Biochemist: The target is a DUF1652 domain-containing protein from Pseudomonas, and the sequence we have may be only one domain of it. The binder is a nanobody, and residues are numbered sequentially along each chain, not by an antibody scheme.
Target: MAKMPLKVAVLHIRQYFQPLVVNITPLTSRTMDVTLLDPKTGESVTLQAIPCRRMISPAELFQLINLIESQAEARMPSVFSSHFVNKLHQL
Starting binder: QVQLVESGGGLVQPGGSLRLSCAASGFTFSIFPENWYRQVPGQGLEWVTSILTSTYYEYADSVKGRFTVSRDNPKSTVSLQMNSLKPEDTGVYYCMAFVNPPGLQFHWGQGTQVTVSS

Predicted structure:
Amino acid sequence: MAKMPLKVAVLHIRQYFQPLVVNITPLTSRTMDVTLLDPKTGESVTLQAIPCRRMISPAELFQLINLIESQAEARMPSVFSSHFVNKLHQL
Amino acid sequence: QVQLVESGGGLVQPGGSLRLSCAASGFTFSIFPENWYRQVPGQGLEWVTSILTSTYYEYADSVKGRFTVSRDNPKSTVSLQMNSLKPEDTGVYYCMAFVNPPGLQFHWGQGTQVTVSS
């Protein structure tokens, strides 16, 4: 099973959520806080206690991205109608 | 259709160098991180390096200082310069891209063999 370090998974997460600014704050070895910031408006959301692992498979990365997007969209729906994020979802 | 094709593998003496390339097609190359993995005989896949941009990249500790990853977005290629090669670097090297068309999409190349031996 191909796994990547969490720091590499963060590269993928940052790219996926462009143009939103992603900040990751590790809380424990298995959880982290994720902040998404809209740089145009300054609006932000912090998702608490998101599960993470030190080594992450590509399938786990997709699950993690989907979790982050679902929770953030519920809190910032106008931002997630943006063309960039929705376009990447449909590729 | 997403395709990744590795090339540049071969037989080299310890201390030698090789440059691997991965040619990508079928997706918007410039916006996705590109990854190198290797399969060492008798072991599972080992992450080697990943690159998003010239300033966002990571290396496994075992290759740091010896390997350099780079990408050429106009040519849709990622390259791995491998210097100071050791017998422990012997394996099949794969590139991998993580793209998000509908559903989960992990795309692997067929691999290129690197053999480091006297």
Where does the binder sit?

Structural biologist: On a largely nonpolar face of the target. One helix offers Lys7, Val8, Leu11, His12, Gln15 and Tyr16. Beside it lie the target's N-terminal segment, Met1 to Pro5, and a second helical stretch with Pro58, Ala59, Leu61, Phe62, Ile65 and Asn66. In the starting binder, CDR3 residues Phe98, Leu104 and Phe106 cover the Pro58 to Ile65 side. Asn35 hydrogen-bonds to target His12, and Glu58 forms a salt bridge with target Lys7. Framework residues Tyr37, Leu45, Trp47 and Trp108 line the N-terminal segment. All of this, the verdicts included, is a structure prediction model's opinion of the interface; nothing here was measured at the bench.

Biochemist: Start in CDR3. Is Leu104→Ile likely to make the binder stickier toward the target?

Structural biologist: No, predicted stickiness is likely unchanged, so the starting binder remains the parent. Leu104 packs against target Phe62, and Ile104 does the same. The two side chains are equally nonpolar and similar in size, which probably explains the tie.

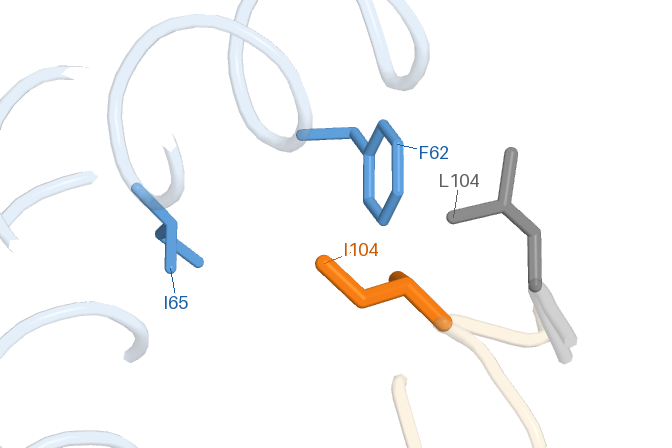
Close-up of Leu104→Ile, with the old side chain in gray, the new one in orange and target residues Phe62 and Ile65 in blue. Each close-up shows one of several predicted models, with close polar atoms joined by dashes; some don't hold up in repeat predictions, and the text doesn't count them.

Biochemist: Now CDR1. Evaluate the effect of Ile31→Val on the affinity of the binder for the target.

Structural biologist: No discernible effect on predicted affinity, and the parent stays. Residue 31 hydrogen-bonds to target Gln15 through its backbone, before and after. Since the side chain isn't making that bond, trimming it slightly would be expected to matter little.

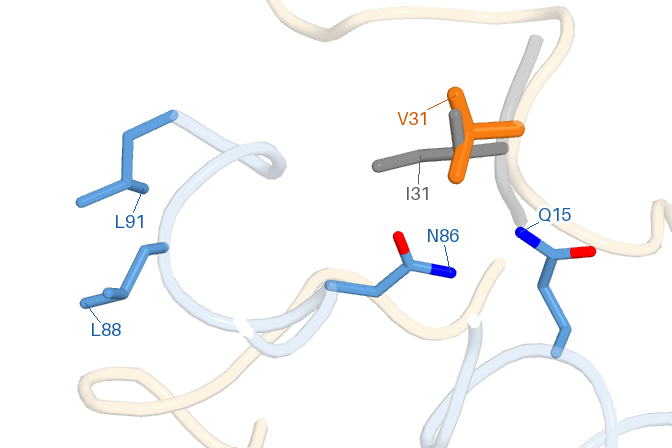
Close-up of Ile31→Val near target residues Gln15, Asn86, Leu88 and Leu91.

Biochemist: What is the expected affinity change for the Ser50→Arg/Tyr59→Asn/Phe98→His/Leu104→Met variant?

Structural biologist: A decrease, so the parent is kept. The model can't settle on a placement for this variant, which leaves no new contacts to read. In the parent, Phe98 packs on target His12, Leu61, Phe62 and Ile65, Leu104 covers Phe62, Ser50 sits against Val8, and Tyr59 just reaches Lys7. Swapping Phe98 for the more polar histidine may hurt on such a greasy patch, but four substitutions came together and the blame can't be divided.

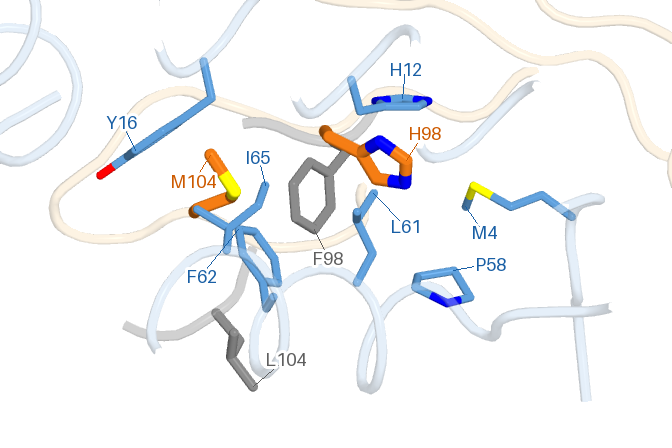
Close-up of Phe98→His and Leu104→Met near target residues Met4, His12, Tyr16, Pro58, Leu61, Phe62 and Ile65.

Biochemist: Still in CDR3, is the effect of Asn100→Trp on affinity positive, negative, or null?

Structural biologist: Positive, by prediction, and this variant becomes the parent. Asn100 packs only on target Tyr16; Trp100 keeps that contact and adds Ile65. A large aromatic side chain probably suits this nonpolar surface better than a small polar one. Nearby, Glu58 picks up Leu11 and Phe98 picks up Met4, while Ser50 loses its firm contact with Val8.

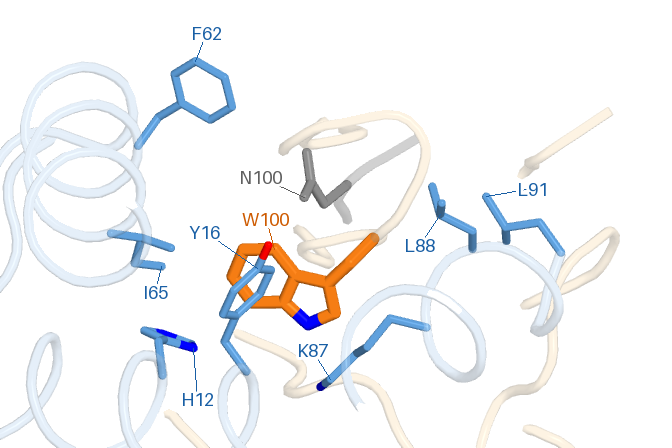
Close-up of Asn100→Trp near target residues His12, Tyr16, Ile65, Phe62, Lys87, Leu88 and Leu91.

Biochemist: Give a verdict on Ser50→Gly in CDR2: tighter, looser, or same binding?

Structural biologist: Looser, the model predicts, so the Trp100 parent stands. Ser50 merely grazes target Val8 and His12, yet with glycine there the model no longer places the binder confidently. Glycine removes the side chain and makes the backbone more flexible, which may be the trouble; the light contacts alone wouldn't have foretold it.

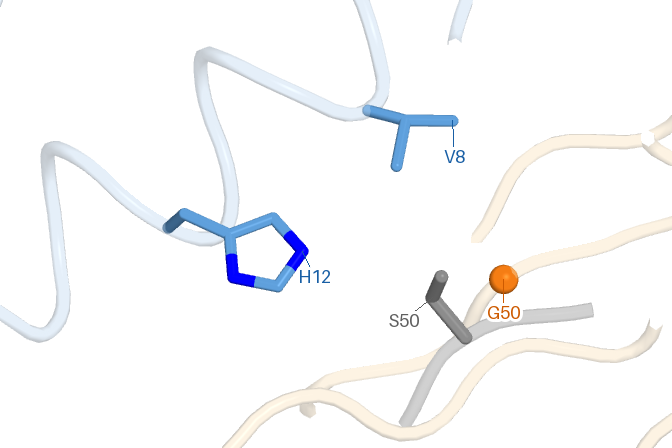
Close-up of Ser50→Gly near target residues Val8 and His12.

Biochemist: Up, down, or flat: binding after Tyr56→Gln, also in CDR2?

Structural biologist: Up, in the prediction, and Gln56 joins Trp100 in the new parent. The local contacts don't really explain it. Tyr56 has no lasting contact with the target, and Gln56 only brushes Leu11. Elsewhere Trp100 gains target Gln15 and Lys87, while Glu58 gives up Leu11.

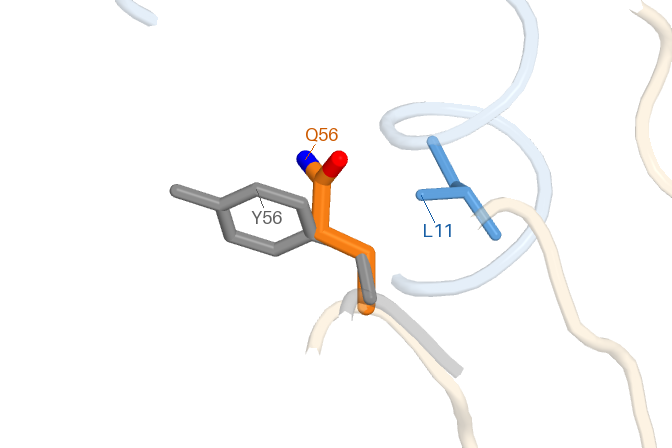
Close-up of Tyr56→Gln near target residue Leu11.

Biochemist: Back to position 31. Is Ile31→Leu likely to make the binder stickier toward the target?

Structural biologist: No, it likely stays as sticky as before, by the model's estimate, and the parent is unchanged. The backbone hydrogen bond to target Gln15 survives again, though Trp100 loses Lys87. As with valine, one nonpolar side chain replaces another where the backbone makes the listed contact.

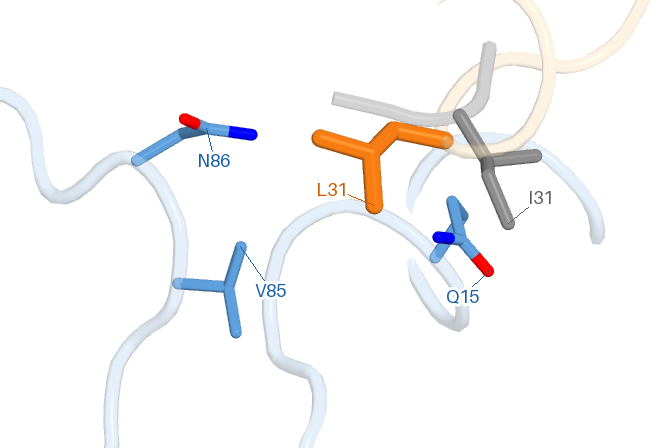
Close-up of Ile31→Leu near target residues Gln15, Val85 and Asn86.

Biochemist: Evaluate the effect of Phe106→Arg, in CDR3, on the affinity of the binder for the target.

Structural biologist: Predicted affinity decreases, and by a wide margin; the parent holds. Phe106 packs on target Pro58 and Phe62. With arginine, no trustworthy placement emerges. The likely reason is that a positive charge is a poor substitute for an aromatic ring against two nonpolar residues.

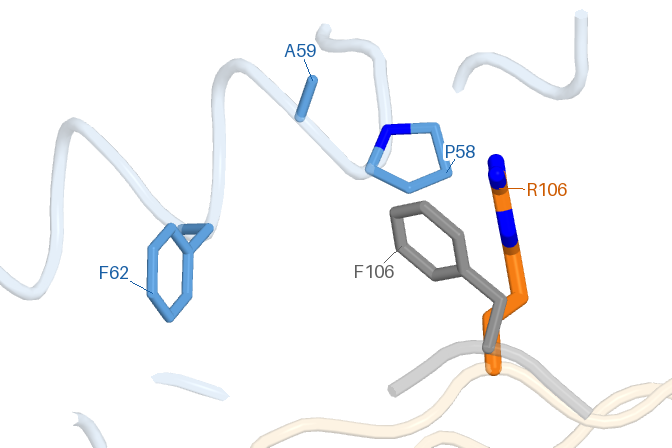
Close-up of Phe106→Arg near target residues Pro58, Ala59 and Phe62.

Biochemist: Another arginine, then. What is the expected affinity change for the Pro102→Arg variant?

Structural biologist: An increase, and Arg102 is carried forward. Pro102 lightly touches target Leu88, whereas Arg102 lightly touches Gln90, so its own contacts say little about why. Around it, Leu52 gains His12, and Trp100 trades Gln15 and Lys87 for Phe62 and Ile65.

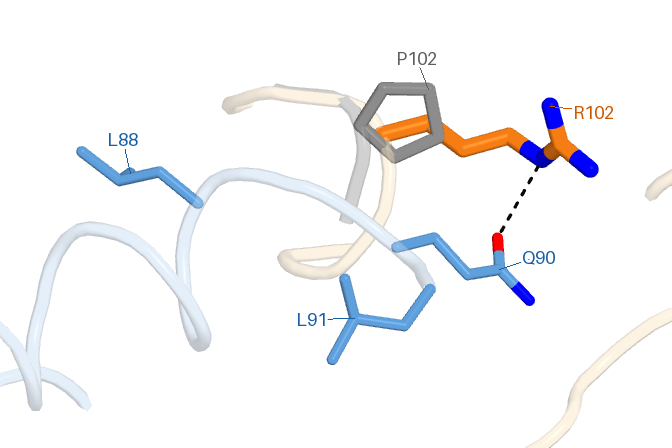
Close-up of Pro102→Arg near target residues Leu88, Gln90 and Leu91.

Biochemist: Is the effect of Phe98→Tyr/Leu104→Phe/Gln105→Leu/Phe106→Leu on affinity positive, negative, or null?

Structural biologist: Negative, and strongly so in the prediction; the parent stays. Tyr98 keeps target Met4, His12, Pro58 and Leu61 but loses Phe62. Phe104 gives up Tyr16 for Pro58 and Ala59 while holding Phe62. Leu106 keeps Pro58 and loses Phe62, and residue 105 goes from a faint touch on Phe62 to nothing steady. Asn35 also loses its hydrogen bond to His12. New contacts around Lys7 and Val8 don't make up for this. Repacking so many neighbors at once probably disrupts the fit, but no single substitution can be singled out.

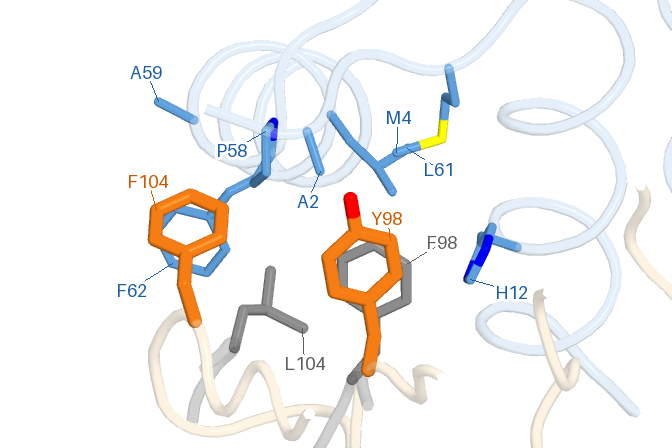
Close-up of Phe98→Tyr and Leu104→Phe near target residues Ala2, Met4, His12, Pro58, Ala59, Leu61 and Phe62.

Biochemist: Give a verdict on Phe32→Tyr/Pro33→Ala/Leu52→Phe/Pro101→Glu: tighter, looser, or same binding?

Structural biologist: Tighter, as modelled, and all four substitutions enter the parent. Ala33 now makes a backbone hydrogen bond to target Gln15, where Pro33 had no steady contact. Proline's backbone has no N–H to offer, so alanine may help here. Phe52 keeps Leu11 and His12 but drops Gln15, Tyr32 grazes Gln15, and Glu101 lets go of Gln90. Trp100 swings from Phe62 and Ile65 back to Gln15. The gain belongs to the set, not to any one member.

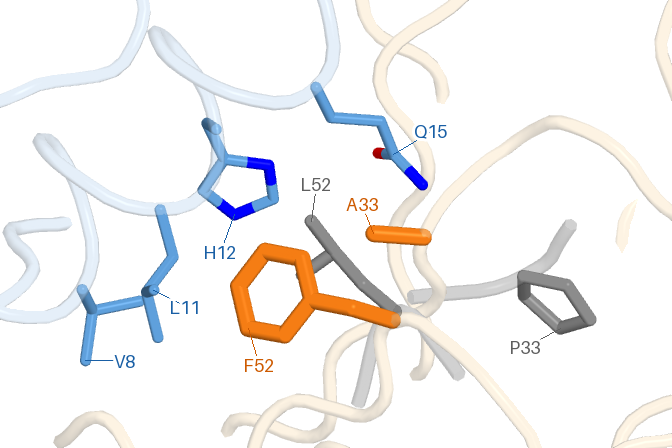
Close-up of Leu52→Phe and Pro33→Ala near target residues Val8, Leu11, His12 and Gln15.

Biochemist: Up, down, or flat: binding after Asn35→Arg, in CDR1?

Structural biologist: Down, steeply, in the model's view, so the parent remains. Asn35 hydrogen-bonds to target His12. Arg35 instead hydrogen-bonds to Tyr16 and Asn66 and forms a salt bridge with Glu69, but the whole binder sits differently. A long, charged side chain probably can't fit where the short asparagine did, and the new polar bonds don't compensate.

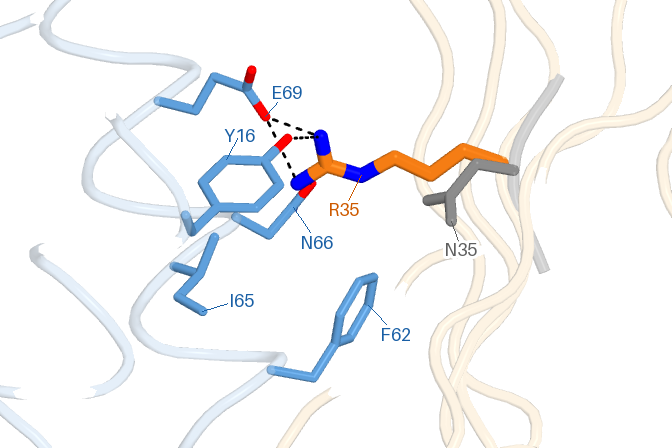
Close-up of Asn35→Arg near target residues Tyr16, Phe62, Ile65, Asn66 and Glu69.

Biochemist: Is Phe52→Met likely to make the binder stickier toward the target?

Structural biologist: No, likely less sticky, by prediction, and Phe52 stays in the parent. Met52 still packs on target Leu11 but exchanges His12 for Gln15. Trp47 also loses Met4, and Glu58 loses Leu11. Losing the aromatic ring beside His12 is a plausible cause.

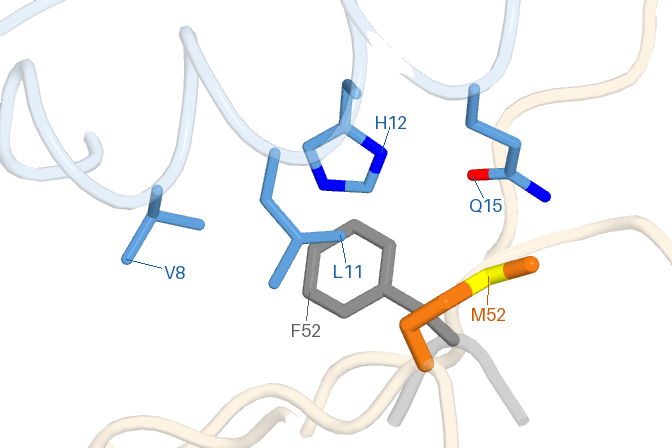
Close-up of Phe52→Met near target residues Val8, Leu11, His12 and Gln15.

Biochemist: Evaluate the effect of Met96→His, at the start of CDR3, on the affinity of the binder for the target.

Structural biologist: Affinity is predicted to decrease, and greatly; the parent holds. Both Met96 and His96 only skim target Pro58, so direct contact doesn't account for it. The losses are at neighbors: Tyr37 from Lys3, Phe98 from Phe62, and Trp108 from Ala2. The more polar histidine may upset how the binder's own residues pack.

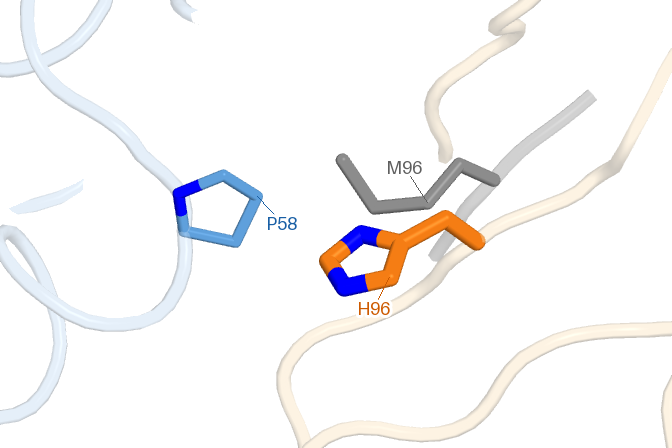
Close-up of Met96→His near target residue Pro58.

Biochemist: What is the expected affinity change for the Ile31→Asn/Thr53→Ser/Trp100→Tyr/Gln105→Glu variant?

Structural biologist: None to speak of, so the parent is kept. Tyr100 still packs on target Tyr16 but loses Gln15. Residue 31 grazes Gln15 either way, residue 105 grazes Phe62 either way, and residue 53 has no steady contact in either version. Tyrosine is also aromatic, which may be why the swap is tolerated, though small effects within the set could be canceling out.

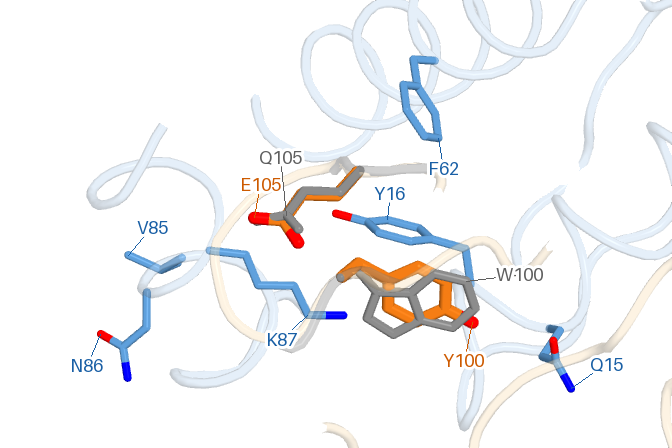
Close-up of Trp100→Tyr and Gln105→Glu near target residues Gln15, Tyr16, Phe62, Val85, Asn86 and Lys87.

Biochemist: Is the effect of Ala33→Leu/Phe52→Ile/Trp100→Tyr/Leu104→Ile on affinity positive, negative, or null?

Structural biologist: Negative, again by a wide margin in the prediction, and the parent stands. Leu33 packs on target His12 and Gln15 but loses the backbone hydrogen bond to Gln15. Ile52 and Ile104 keep their predecessors' contacts, and Tyr100 keeps Tyr16 while losing Gln15. The bulkier residue 33 and the missing ring at 52 are the likelier culprits, since the other two changes appear in variants that hold level, but nothing here isolates them.

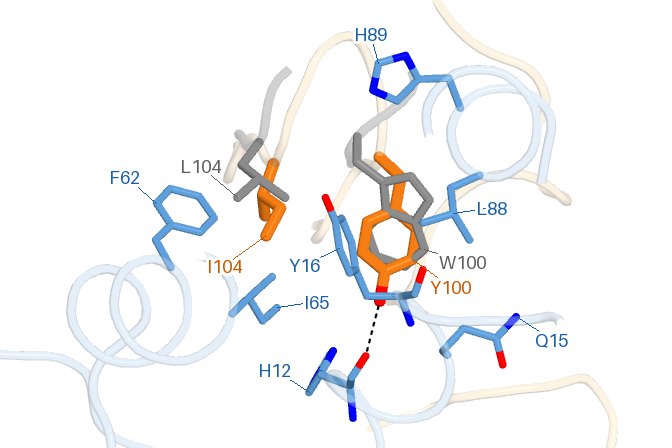
Close-up of Leu104→Ile and Trp100→Tyr near target residues His12, Gln15, Tyr16, Phe62, Ile65, Leu88 and His89.

Biochemist: So which design comes out on top?

Structural biologist: The parent carrying Tyr32, Ala33, Phe52, Gln56, Trp100, Glu101 and Arg102. It is predicted to bind far better than the starting binder, with a confidently modelled interface.
Final binder: QVQLVESGGGLVQPGGSLRLSCAASGFTFSIYAENWYRQVPGQGLEWVTSIFTSTQYEYADSVKGRFTVSRDNPKSTVSLQMNSLKPEDTGVYYCMAFVWERGLQFHWGQGTQVTVSS

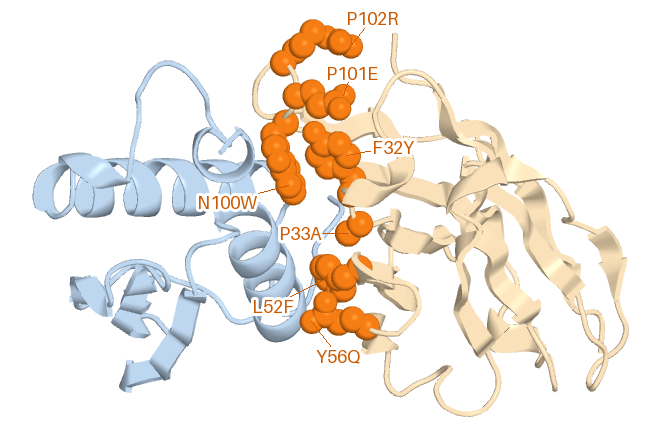
The whole final complex, with the target in pale blue, the binder in pale orange and the side chains that differ from the start as orange spheres.

Biochemist: What does this target want from a binder?

Structural biologist: The predictions favor a nonpolar, largely aromatic surface with a few well-placed polar contacts. In CDR3, Phe98 and Phe106 cover target Pro58 and Phe62, and arginine at 106 is to be avoided. Position 104 accepts leucine or isoleucine. Position 100 favors tryptophan over asparagine, and tyrosine looks tolerable. In CDR2, phenylalanine at 52 beats methionine against Leu11 and His12, Ser50 is better left alone, and Glu58 pairs with Lys7.

In CDR1, Asn35 should stay small and polar to reach His12. Alanine at 33 goes with a backbone bond to Gln15, though its own share of the gain is untested. Position 31 is forgiving. Met96 matters despite hardly touching the target, so a residue with few contacts isn't automatically free to change. Gln56 and Arg102 are favored too, for reasons the contacts leave open. And repacking several CDR3 residues together looks risky, even when each new side chain is nonpolar or aromatic.